# A nanobody against a Ner DNA-binding protein

The nanobody covered a mostly helical patch, edged by loops, on the Ner winged helix-turn-helix DNA-binding domain-containing protein from Pseudomonadota. All structures here were modeled, so every effect on binding is a prediction, not a measurement.

Target sequence: MRQHQRIKASLQLRGTSLSAIARQLEVRASTVTTVSQGLRRSERIESAIAGALGLAPRDLWPERYQQRTEGEAPQ

Starting nanobody: EVQLVESGGGLVQPGRSLTLSCAASGFTVRGAGMGWYRQAPGKQRELVAAISGGMLRYADSVKGRFTISRDNAKNSIYLQMNSLRPEDTALYYCAAVVVRGGLKLYWGQGTQVTVSS

Structure prediction before any mutation:
């Protein structure tokens, strides 16, 4: 939730918006907002948000994309 | 260490002008998305103006009155506020987004602008 507010501000400062991303992906703005809030997962939408900021999704949501490295396999 | 230091706020009469300054350190303003937000008591923080590369954006309520600018040599951004109104009264914040090893959003501590007759 706090990351969602950071994402919104960061997109504004870079001249775009979650609504613009929704139009670009041809999905409802509410869907993009829900994904940004962490209430819904979509790799496609998460990649679009991160890409608009010049990032990979794990740069924005490390916990959603906790890479399972040799020491972090499911236990 | 990244810092954003605002200055230029004050008490002014309606119809007057102020220039806000935001000096940045710890990153180069040329490569960042930057802008000004404001927050009046009891209200949400709102975008006033943004500058990123060649893009400028303004809130509808300030279009034609406020101008954002960037001086890369001084590593600073400015907000020229003309024709000030009582409803422009707020704490004004400088903000920067820097993409390096992740998303970094920085805020200044704010400078108060009070417009009162």
């Amino acid at each position: 939730m706090r990351q969602h507010q950071r994402i919104k501000a960061s997109l504004q400062l870079r001249g775009t918006s979650l609504s613009a991303i929704a139009r670009q992906l041809e999905v409802r703005a509410s869907t993009v907002t829900t994904v940004s809030q962490g209430l819904r997962r979509s790799e496609r939408i998460e990649s679009a948000i991160a890409g608009a900021l010049g990032l990979a999704p794990r740069d924005l949501w490390p916990e959603r994309y906790q890479q399972r490295t040799e020491g972090e396999a499911p236990q | 260490e990244v810092q954003l230091v605002e200055s230029g706020g004050g008490l002014v009469q309606p119809g007057r002008s102020l220039t806000l300054s935001c000096a940045a350190s710890g990153f180069t303003v040329r490569g960042a998305g930057m802008g000004w937000y404001r927050q009046a008591p009891g209200k949400q923080r709102e975008l006033v103006a943004a500058i990123s590369g060649g893009m400028l954006r303004y809130a509808d309520s300030v279009k034609g009155r406020f101008t954002i600018s960037r001086d890369n040599a001084k590593n600073s951004i400015y907000l020229q506020m003309n024709s000030l109104r009582p409803e422009d009264t707020a704490l004004y914040y400088c903000a920067a987004v820097v993409v390096r090893g992740g998303l970094k959003l920085y805020w200044g501590q704010g400078t108060q602008v009070t417009v009162s007759s």

Numbering runs sequentially along each chain, not by an antibody scheme. The binder's framework met target A9, Q12 and L13, while its second binding loop, CDR2, reached target G15 and T16. CDR3 lay across the target helix bearing R6, S10, L13 and R14, and extended to target L53, L55 and L60. Each candidate was made from the best design so far, the incumbent, and compared with it.

## CDR1 and CDR2 around target L13 and G15

The substitution G35M, in CDR1, was strongly disfavored by the calculation. Glycine had grazed target L13, and with methionine the binder could not be placed reliably. There was probably too little room for a long side chain.

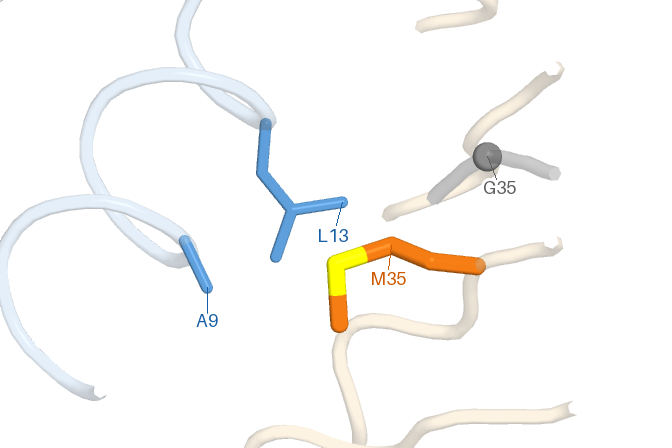
G35M is shown with the old residue in gray, the new one in orange, and target A9 and L13 in blue. The close-ups each come from a single predicted structure, whose polar contacts are dashed; the discussion ignores those that don't recur across predictions.

Paired in CDR2, S52Y and R57H came out far behind in the prediction. Serine had brushed target L13 and R14, while arginine had hydrogen-bonded to the target backbone at G15 and T16. No dependable complex emerged. Either tyrosine's bulk or histidine's shorter reach could have been responsible.

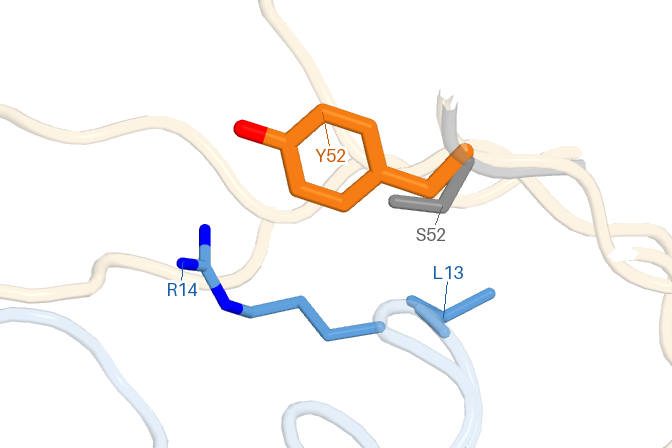
S52Y is overlaid on the earlier design's pose, beside target L13 and R14.

For I51F, also in CDR2, the predicted effect was negative. Both side chains only skimmed target L13, but binder M55 lost its contact with target G15. The larger ring may have shifted the loop.

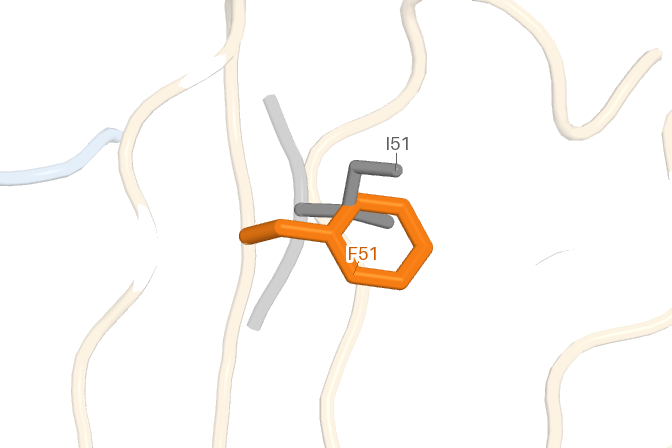
I51F is shown with no target residue near enough to draw.

R57K came out about level in the prediction, so the starting design remained the incumbent. Lysine kept the charge but gave up arginine's hydrogen bonds to target G15 and T16, and the backbone of binder L103 lost its bond to target R6. Apparently these bonds were dispensable here.

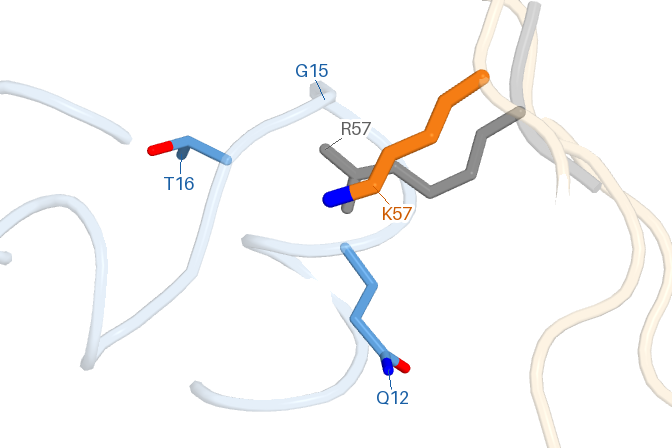
R57K appears with target Q12, G15 and T16.

## CDR3 along target L55 and R6

The predicted effect of V99L was roughly neutral, and valine was retained. Valine had rested against target L55, whereas the longer leucine met target L53, seemingly an even trade of hydrophobic contacts.

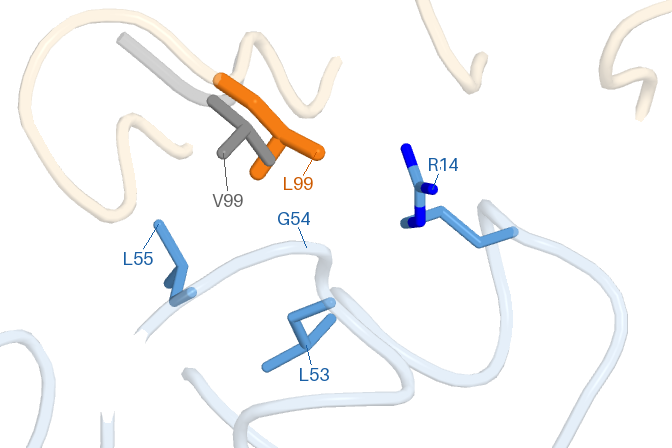
V99L appears with target R14, L53, G54 and L55.

G102R was favored by the calculation and entered the incumbent. Glycine had been in marginal contact with target L55 and D59. Arginine merely brushed L55, and binder L103 lost its backbone bond to target R6. A positive charge might suit the vicinity of the acidic D59, but no salt bridge appeared, and the contacts did not explain the gain.

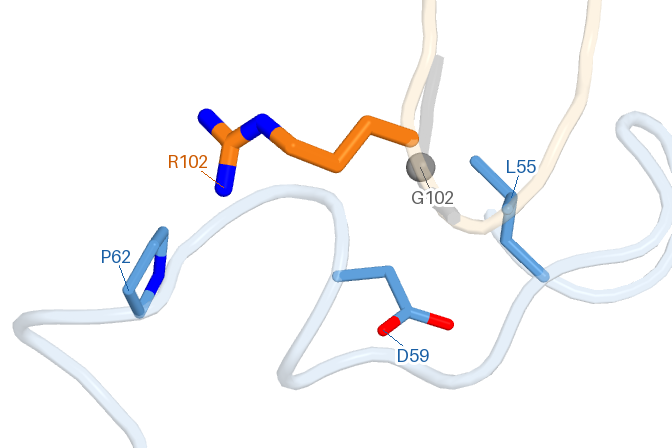
G102R appears with target L55, D59 and P62.

The candidate carrying L105Y came out far behind in the prediction. Leucine had lain against target R6 and A9, while tyrosine left the binding arrangement uncertain. Its broad, rigid ring may have fitted poorly against the helix.

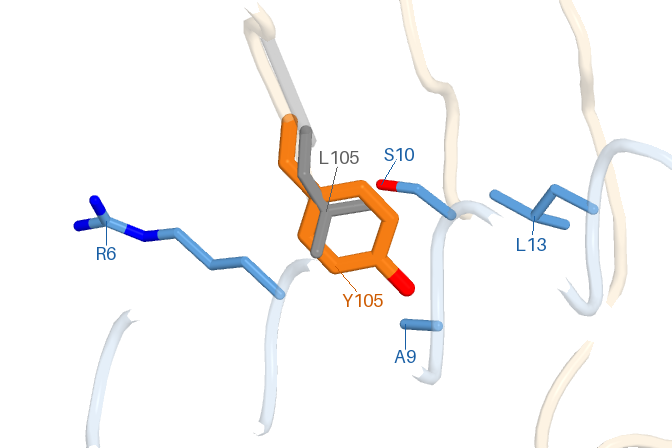
L105Y appears with target R6, A9, S10 and L13.

Together, A95P and V99H had a strongly negative predicted effect. Alanine had contacted target L13 and valine target L55, but the candidate had no trustworthy placement. Proline could have distorted the strand leading into CDR3, or histidine could have suited its hydrophobic neighbor poorly. Their effects could not be separated.

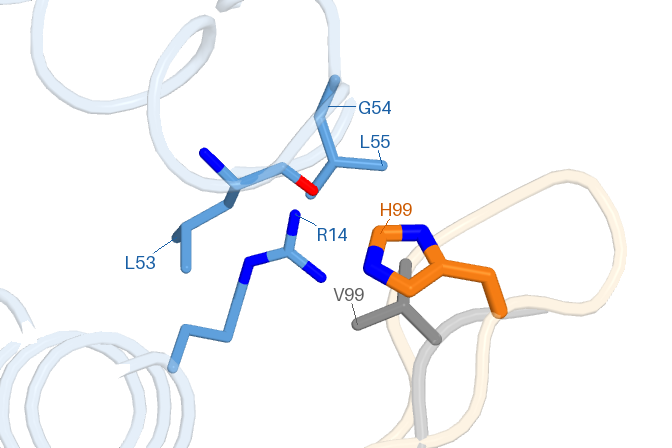
V99H appears with target R14, L53, G54 and L55.

## The loops flanking target R14

G33R in CDR1, combined with A96L in CDR3, was heavily disfavored by the calculation. Both original residues had lightly touched target L13. Leucine made no lasting target contact, while arginine pressed against target R14, bringing positive charges together. Binder S52 and M55 lost contact with target R14 and G15, respectively, and binder R57 lost its bond to target T16. Repulsion was a plausible cause, though A96L may have contributed.

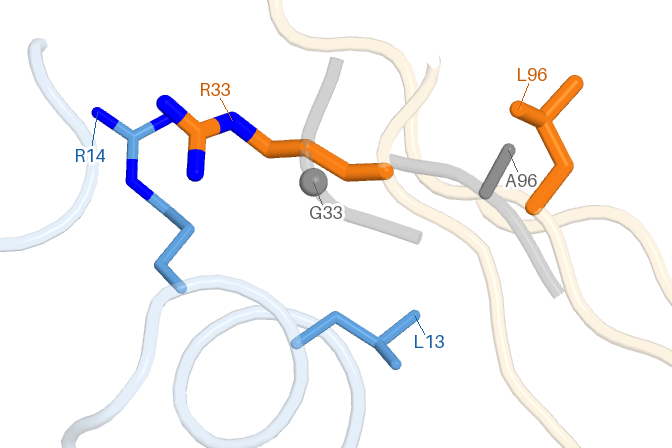
G33R and A96L appear with target L13 and R14.

S52H in CDR2, combined with K104S in CDR3, came out ahead in the prediction, and both were carried forward. Histidine lay against target R14, as serine had. At binder position 104, a lysine without steady contact became a serine that grazed target R6, and binder L103 regained its backbone bond to that arginine. Histidine's broader face or the removal of a positive charge might have helped, but neither was tested alone.

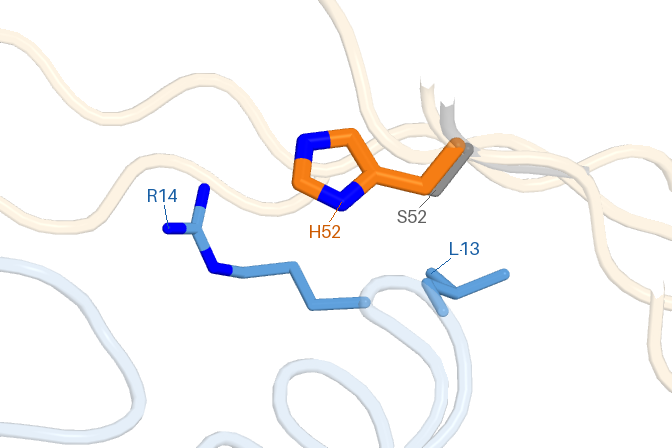
S52H appears with target L13 and R14.

The calculation neither favored nor disfavored V99S, which was not kept. Serine preserved valine's contact with target L55 and added a hydrogen bond to the backbone of target L53, while binder L103 gained contact with target R6 and I7. The new bond may only have repaid the cost of stripping water from the hydroxyl.

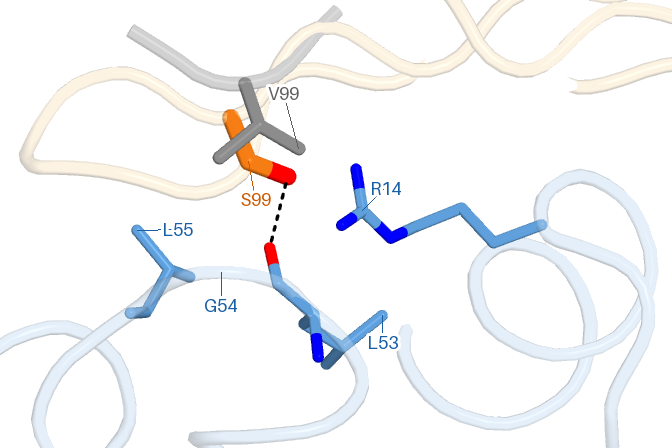
V99S appears with target R14, L53, G54 and L55.

## The helix face from target R6 to R14

With A50Y in CDR2 and R102K in CDR3, the predicted effect was strongly negative. Alanine had sat at the fringe of target Q12 and L13, and arginine at the fringe of target L55. The new complex could not be modeled with confidence. Crowding by tyrosine seemed likelier than harm from the charge-preserving lysine, although neither was isolated.

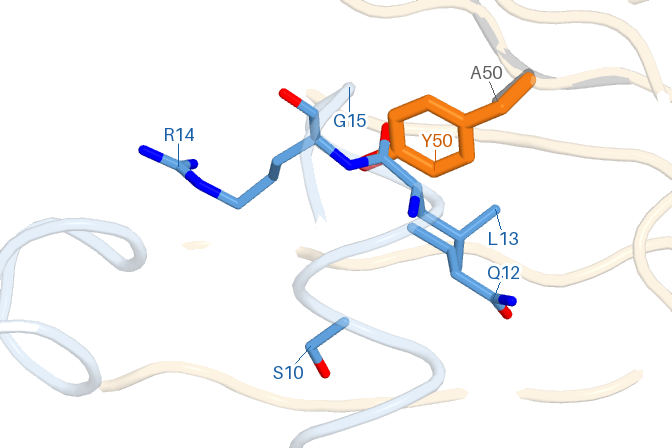
A50Y is overlaid on the earlier design's pose, beside target S10, Q12, L13, R14 and G15.

L105D, in CDR3, came out far behind in the prediction. Leucine had contacted target R6 and A9. Aspartate kept only R6, forming a salt bridge with it, and binder L103 gained contact with target R6 and I7. However, binder Y37 lost its bond to the backbone of target A9, and binder A95 and V97 lost their packing against target L13 and R14, respectively. The charge pair apparently could not offset a poorer fit along the helix.

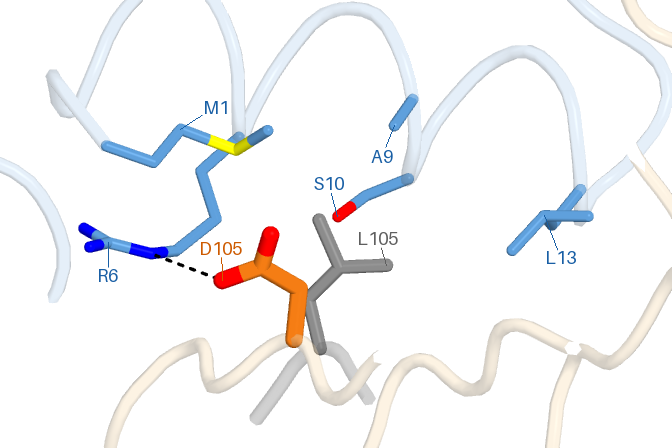
L105D appears with target M1, R6, A9, S10 and L13.

In CDR1, G35D was strongly disfavored by the calculation. Glycine's light contact with target L13 gave way to an unresolved binding arrangement. Since methionine had fared similarly, lack of space offered a simpler explanation than charge alone.

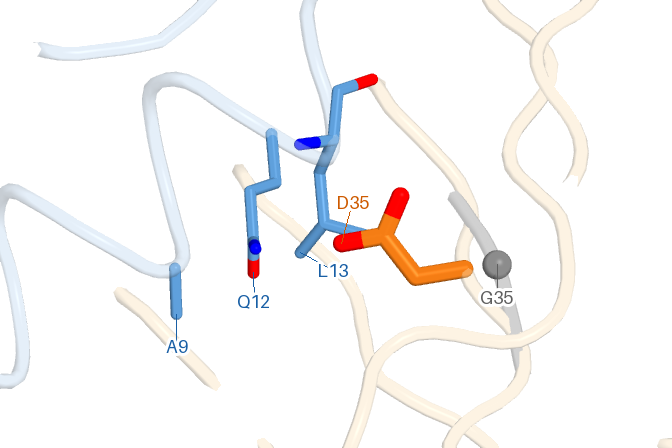
G35D is overlaid on the earlier design's pose, beside target A9, Q12 and L13.

For V97S, in CDR3, the predicted effect was positive, and this candidate became the incumbent. Valine had nestled against target S10, L13 and R14. Serine stayed against S10 and L13, hydrogen-bonded to S10 and R14, and also bonded to R14 through its own backbone. Binder L103 gained packing with target R6 and I7 but lost its backbone bond, and binder A95 lost contact with target L13. A small hydroxyl plausibly satisfied polar groups that valine had only covered.

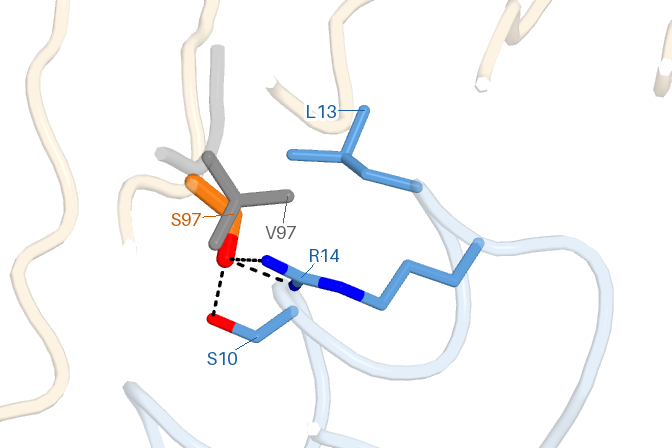
V97S appears with target S10, L13 and R14.

At the same position, S97T came out behind in the prediction, so serine stayed. Threonine kept the bond to target S10 and rested against S10, L13 and R14, and binder A95 regained contact with target L13. Yet the hydrogen bonds to R14 disappeared, suggesting that the extra methyl group disturbed their geometry.

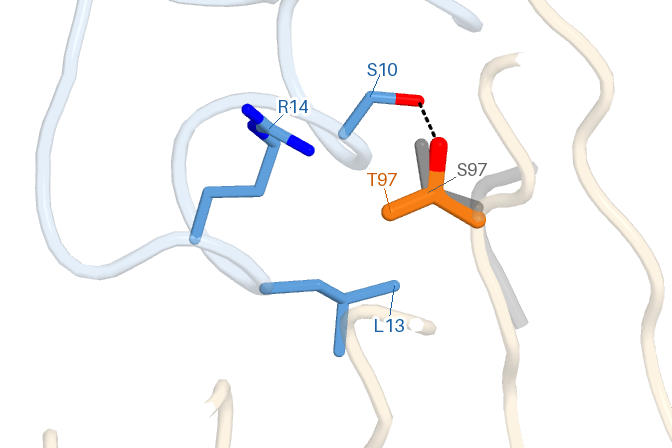
S97T appears with target S10, L13 and R14.

## The whole interface

The best design combined S52H, V97S, G102R and K104S. It came out far ahead of the start in the prediction, with a confidently modeled interface.

Final nanobody: EVQLVESGGGLVQPGRSLTLSCAASGFTVRGAGMGWYRQAPGKQRELVAAIHGGMLRYADSVKGRFTISRDNAKNSIYLQMNSLRPEDTALYYCAASVVRGRLSLYWGQGTQVTVSS

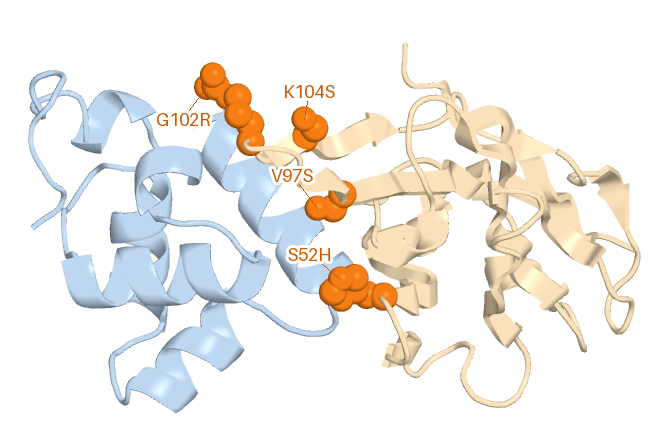
The final complex shows the target in pale blue and the binder in pale orange, with side chains changed from the start as orange spheres.

The predictions favored a binder that covered target Q12 and L13 with Y37, L47 and a small A50, and met target R14 through T16 with H52, M55 and R57, where lysine also served. In CDR3, they favored leucines at 103 and 105 against the target helix around R6, arginine over glycine at 102, and a serine at 97 able to hydrogen-bond to both target S10 and R14. Binder position 99 tolerated valine, leucine or serine.

They disfavored replacing binder G35 with methionine or aspartate, I51 with phenylalanine, or L105 with tyrosine or aspartate. Paired substitutions also cast suspicion on bulk at binder position 50, proline at 95 and positive charge at 33. Overall, the predictions favored new polar contacts where the close fit along the target helix was preserved.